# Substitutions in a minibinder against the immunity protein CdiI

The target is CdiI, a ribonuclease toxin immunity protein from an unclassified Stenotrophomonas.

Target sequence: MYIQNKYLFEERPDTSNPAWIVKRYFDEVYDSGHFVHVVSLLAKRWGYTTDDVACHFPDHDSFFEEDRFEGVQFIVALPLPQPDEVVVSDAEFVAWLQESCRRYLLKHPSDEAEISEALGQLATWFIPER

Starting minibinder, 64 residues: GEEERQKLAEKLWKQIKEEFAEIAKEEFEKVPKDENEILGYAKVAKGLFRAKRKILRKRLKEAQ

The site on the target spans strand residues V53, A54, H56 and I75, a loop from W46 to D52, and a largely nonpolar loop from A77 to P81. Its acidic residues include D51, D52, E66, D67, D84 and E85. The binder meets this surface with two helices. All structures and outcomes here are computed predictions, and none has been tested experimentally.

## Q to V at position 6

What happens to affinity when the binder takes Q to V at position 6?

Prediction: Affinity rises. In helix 1, glutamine only grazes target L80 and P81, whereas valine rests against L80. A small nonpolar side chain probably suits that leucine better. This variant becomes the running best.

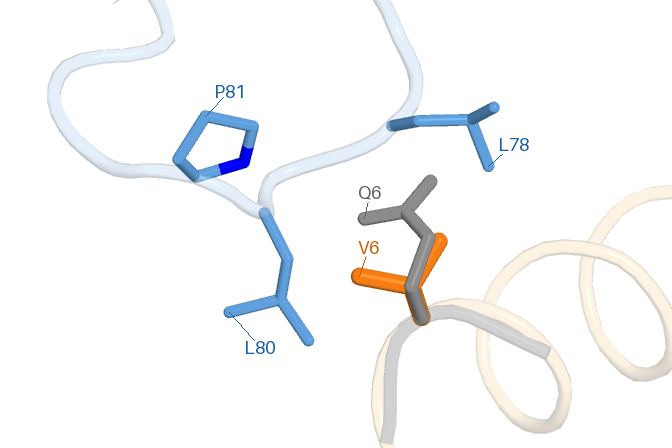
Q to V at position 6 near target L78, L80 and P81, with the old side chain gray, the new one orange and target residues blue. Each close-up shows one of several predicted models, with close polar atoms joined by dashes; the discussion ignores those that don't recur across predictions.

## V to Q at position 6, A to N at position 42

How should this double variant rank against the running best?

Prediction: Below it. The restored glutamine loosens the contact with target L80. In helix 2, asparagine hydrogen bonds to the backbone of target G47, which alanine hardly reaches, and binder K52 gains a salt bridge to target D51. Losing valine plausibly outweighs these additions.

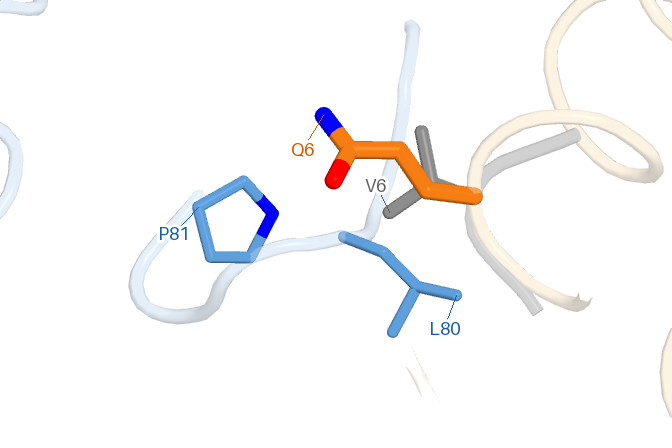
V to Q at position 6, with target L80 and P81.

## W to Y at position 13, K to Y at position 17

How does a variant with these two tyrosines compare with the running best?

Prediction: It falls far short. The original tryptophan lies against target A77 and L78 and hydrogen bonds to D52, while the lysine touches target D51 and pairs with D52. The variant cannot be placed reliably. Removing a positive charge beside two aspartates may hurt, but the substitutions are not separated.

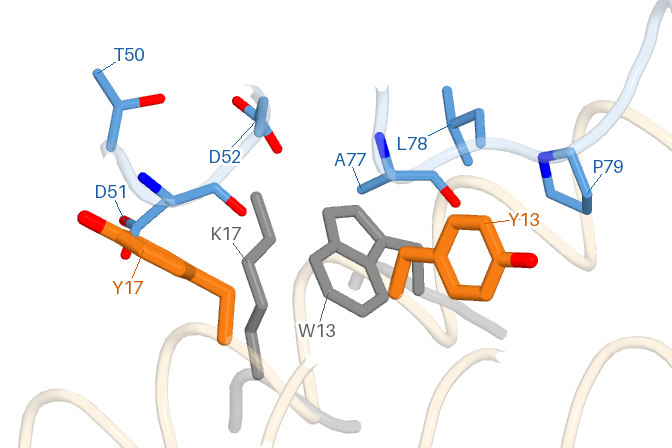
W to Y at position 13 and K to Y at position 17, overlaid on the earlier pose, with target D51, D52, A77 and L78.

## R to F at position 53

What does R to F at position 53 do to affinity?

Prediction: Affinity falls sharply. This helix 2 arginine lies on target I75, hydrogen bonds to the V76 backbone and forms salt bridges with D84 and E85. Phenylalanine cannot supply those polar interactions, which may be why no dependable binding pose emerges.

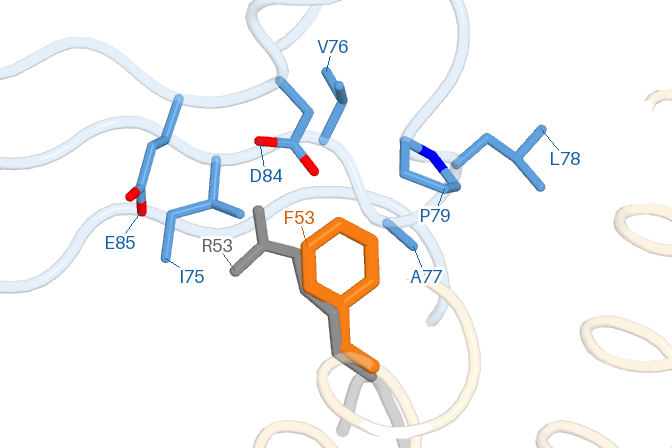
R to F at position 53, overlaid on the earlier pose, with target I75, V76, D84 and E85.

## I to T at position 38, A to N at position 42

Where does this pair of helix 2 substitutions rank?

Prediction: Above the running best. Threonine keeps isoleucine's contacts with target L41 and W46, and asparagine again bonds to the target G47 backbone. That bond may help secure the loop, though neither substitution is tested alone. Both are carried forward, joining valine at position 6.

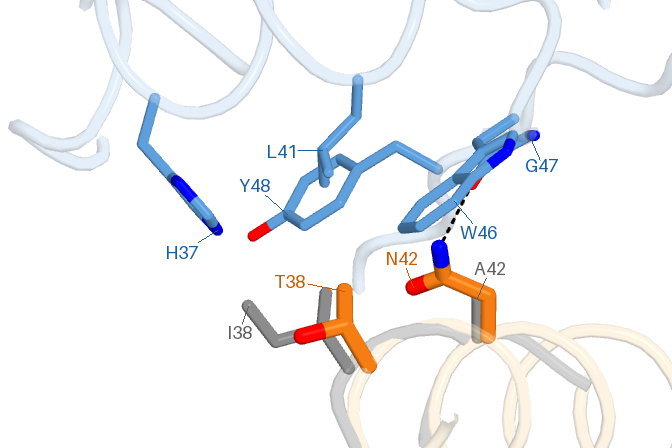
I to T at position 38 and A to N at position 42, with target L41, W46 and G47.

## A to Q at position 45

How does A to Q at position 45 compare in affinity?

Prediction: It matches the running best closely. Both side chains meet target T49 from helix 2, so the longer amide finds no new partner. Binder R53 gains a bond to the target V76 backbone without evident benefit. Alanine stays.

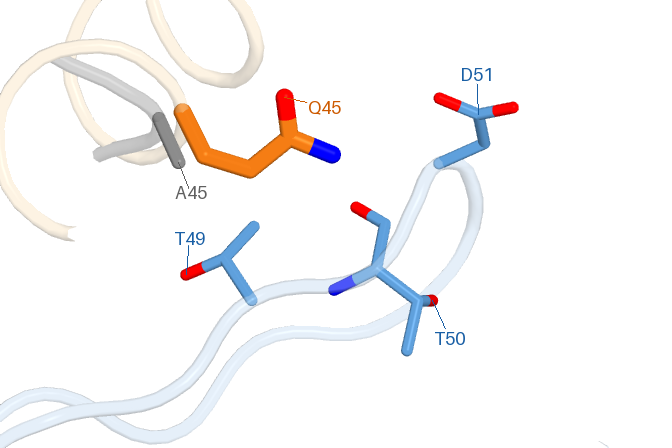
A to Q at position 45, with target T49, T50 and D51.

## A to E at position 9

What happens to affinity with A to E at position 9?

Prediction: Affinity drops steeply. The helix 1 alanine only brushes target L78, yet with glutamate the binder's placement becomes uncertain. A larger, charged group may fit poorly beside a nonpolar loop on an acidic target.

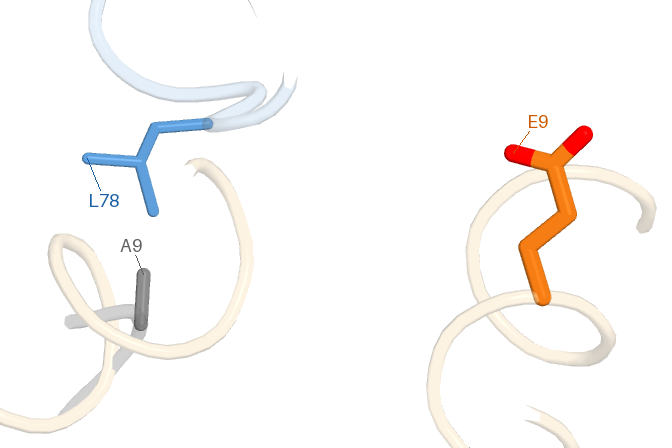
A to E at position 9, overlaid on the earlier pose, with target L78.

## F to M at position 49

How should F to M at position 49 be ranked?

Prediction: Far below the running best. From helix 2, phenylalanine nestles among target T49, D51, D52, V53, A54, I75 and A77. Methionine loses D51, A54 and I75 from that set, suggesting that a flexible chain fills the space less well than a flat ring.

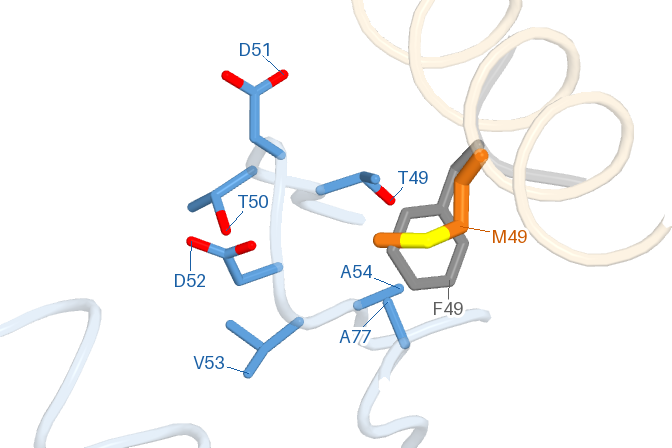
F to M at position 49, with target T49, V53, A54 and A77.

## R to M at position 50, R to E at position 53

How does replacing both arginines compare with keeping them?

Prediction: The variant falls far short. Methionine still touches target H56 but forfeits salt bridges to E66 and D67. Glutamate gives up target I75 and D84, touches P83 and sits near the like-charged E85. Poorer charge matching is the likely cause, with each substitution's share unknown.

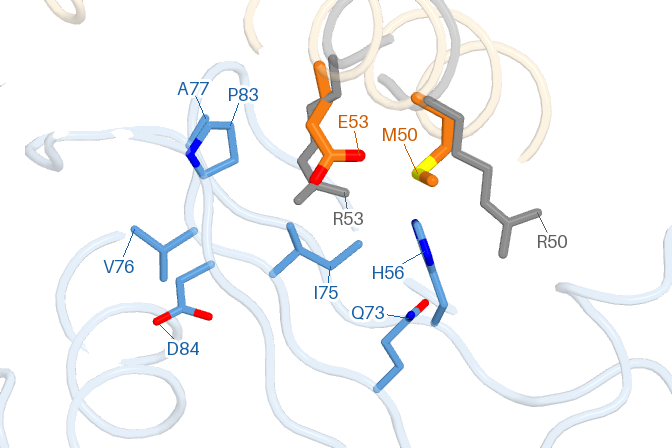
R to M at position 50 and R to E at position 53, with target H56, I75, P83 and D84.

## F to Y at position 49

What becomes of affinity with F to Y at position 49?

Prediction: Affinity falls sharply. Tyrosine keeps phenylalanine's partners and adds hydrogen bonds to the backbone of target D52 and A77, so its own contacts do not explain the loss. Accommodating the hydroxyl may shift helix 2, since binder L56 leaves target L78 and binder R57 leaves target P79.

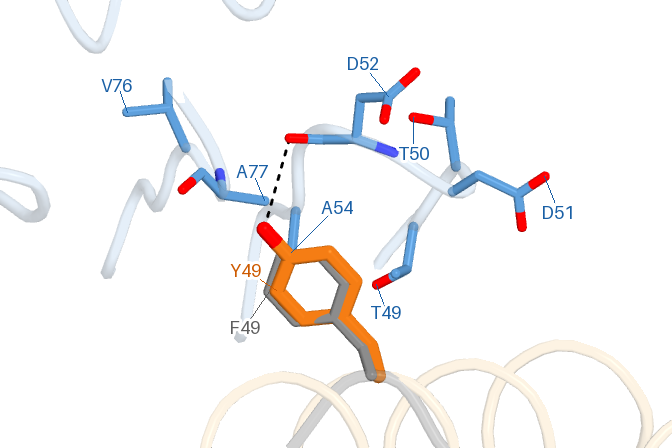
F to Y at position 49, with target T49, D52, A54 and A77.

## F to W at position 49

Where does F to W at position 49 rank?

Prediction: Far below the running best. Tryptophan retains most of phenylalanine's neighbours, reaches target V76 and bonds to the backbone of target T50 and D51. The contacts show no clear defect, although the larger ring may strain the fit.

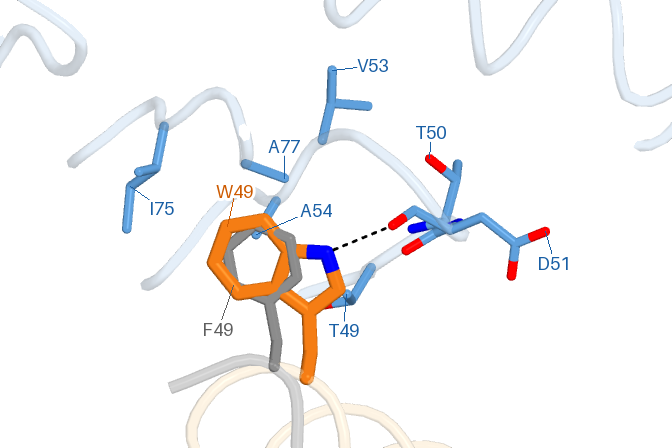
F to W at position 49, with target T50, D51, V53 and I75.

## T to S at position 38

How does T to S at position 38 compare with the running best?

Prediction: The two are closely matched. Serine, like threonine, touches target L41 and W46, so the methyl group seems dispensable. Binder N42 moves its backbone hydrogen bond from target G47 to Y48. Threonine is retained.

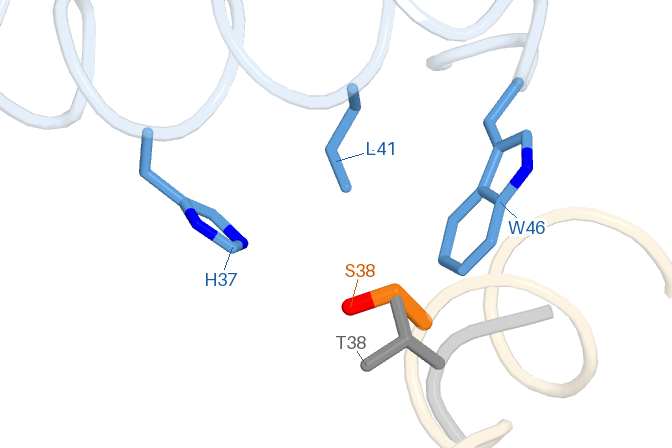
T to S at position 38, with target H37, L41 and W46.

## A to L at position 9

What does A to L at position 9 do to affinity?

Prediction: Affinity falls. Leucine reaches target P79 and L80, where alanine only skims L78, but binder L56 and R57 lose their hold on that loop. Together with the glutamate result, this suggests limited room at position 9.

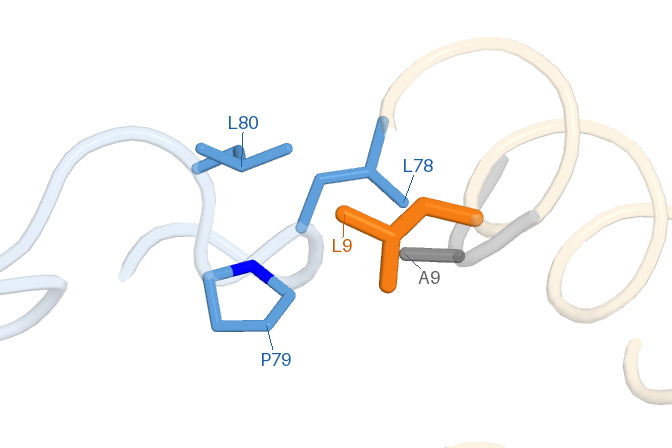
A to L at position 9, with target L78, P79 and L80.

## E to W at position 2

How should E to W at position 2 be ranked?

Prediction: Below the running best. At the start of helix 1, glutamate makes glancing contact with target P81. Tryptophan finds no lasting partner, and binder E10 loses target L78. The large ring seemingly has nothing to bury itself against.

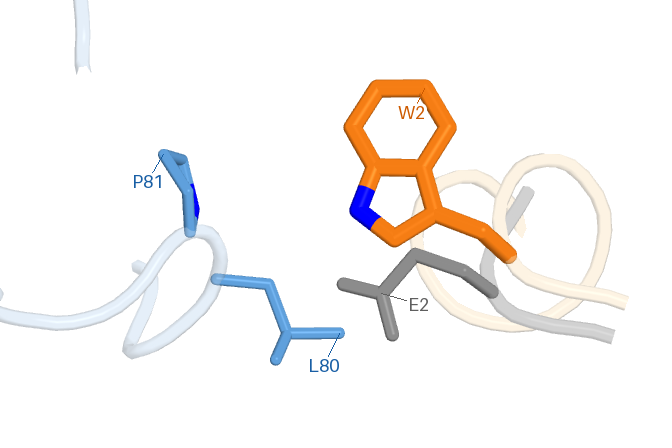
E to W at position 2, with target L80 and P81.

## R to I at position 5

How does R to I at position 5 measure up in affinity?

Prediction: It roughly equals the running best. The helix 1 arginine scarcely reaches target L80, and isoleucine makes no stable contact, consistent with a peripheral position. Binder L56 and R57 lose their contacts with the target loop here too, so such losses need not be costly.

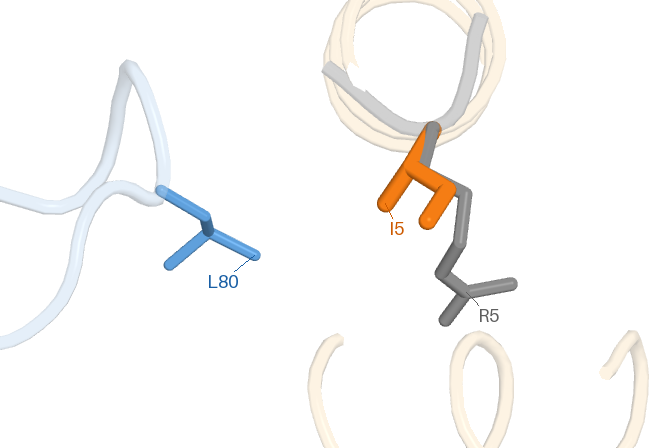
R to I at position 5, with target L80.

## W to L at position 13

What happens to affinity with W to L at position 13?

Prediction: Affinity rises. Leucine keeps tryptophan's packing against target A77 and L78 while giving up the hydrogen bond to D52. No new contact explains the gain, though a compact aliphatic side chain may fit the loop more easily. This variant becomes the running best.

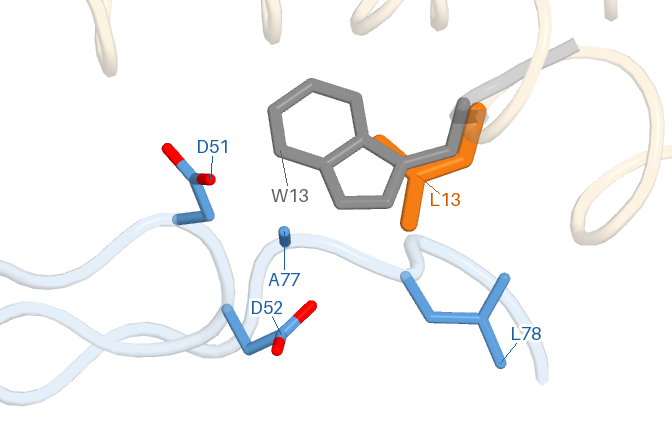
W to L at position 13, with target D52, A77 and L78.

## E to K at position 10, T to S at position 38

Where does this combination rank?

Prediction: Far below the running best. In helix 1, lysine touches target L78 as glutamate does, while serine keeps target W46 but loses L41. Binder R53 also loses its salt bridge to target E85. Serine alone is neutral in an earlier running best, so suspicion falls on lysine or the pairing.

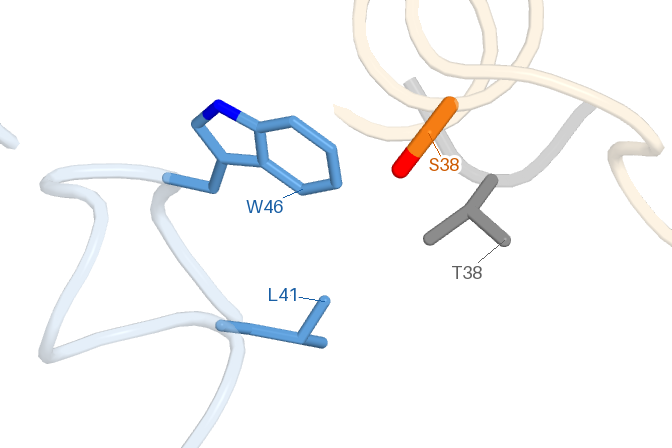
T to S at position 38, with target L41 and W46.

## F to I at position 49

How does F to I at position 49 compare with the running best?

Prediction: It falls far short. Isoleucine retains target T49, V53, A54 and A77 but misses D51 and I75, which phenylalanine reaches. As with the other replacements here, shape appears to matter more than hydrophobicity alone.

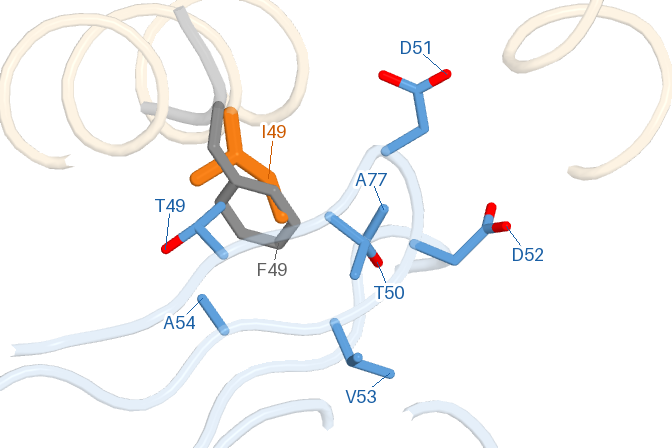
F to I at position 49, with target T49, D51, V53, A54 and A77.

## The overall best design

Final sequence: GEEERVKLAEKLLKQIKEEFAEIAKEEFEKVPKDENETLGYNKVAKGLFRAKRKILRKRLKEAQ

The overall best carries Q to V at position 6, W to L at position 13, I to T at position 38 and A to N at position 42. It is predicted to bind far better than the starting design, and its interface is modelled with confidence.

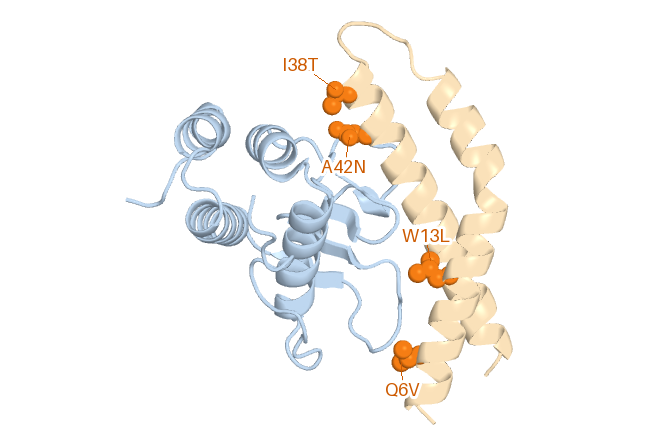
The final complex, with the target pale blue, the binder pale orange and side chains that differ from the start as orange spheres.

## What does this target want from a binder?

The predictions favor phenylalanine at position 49, seated against target V53, A54, I75 and A77. Methionine, isoleucine, tyrosine and tryptophan all fare far worse, even when they add hydrogen bonds.

Around that ring, they favor positive side chains facing the target's acids. Arginine at position 53, paired with target D84 and E85, has the most direct support. Binder R50 pairs with target E66 and D67, and binder K17 with target D52, but each is changed only alongside another residue. Binder K46, K52 and R57 make further salt bridges whose value is untested.

Along the target's nonpolar loop, the predictions favor modest aliphatic side chains: valine at position 6, alanine at 9 and leucine at 13. Near target W46 and G47, they favor threonine at position 38 together with asparagine at 42.

They argue against replacing the phenylalanine, removing the arginines' charge, enlarging position 9 or placing tryptophan at position 2. Lysine at position 10 with serine at 38 also fares badly, which suggests that even on this acidic target, added positive charge needs a well-placed partner.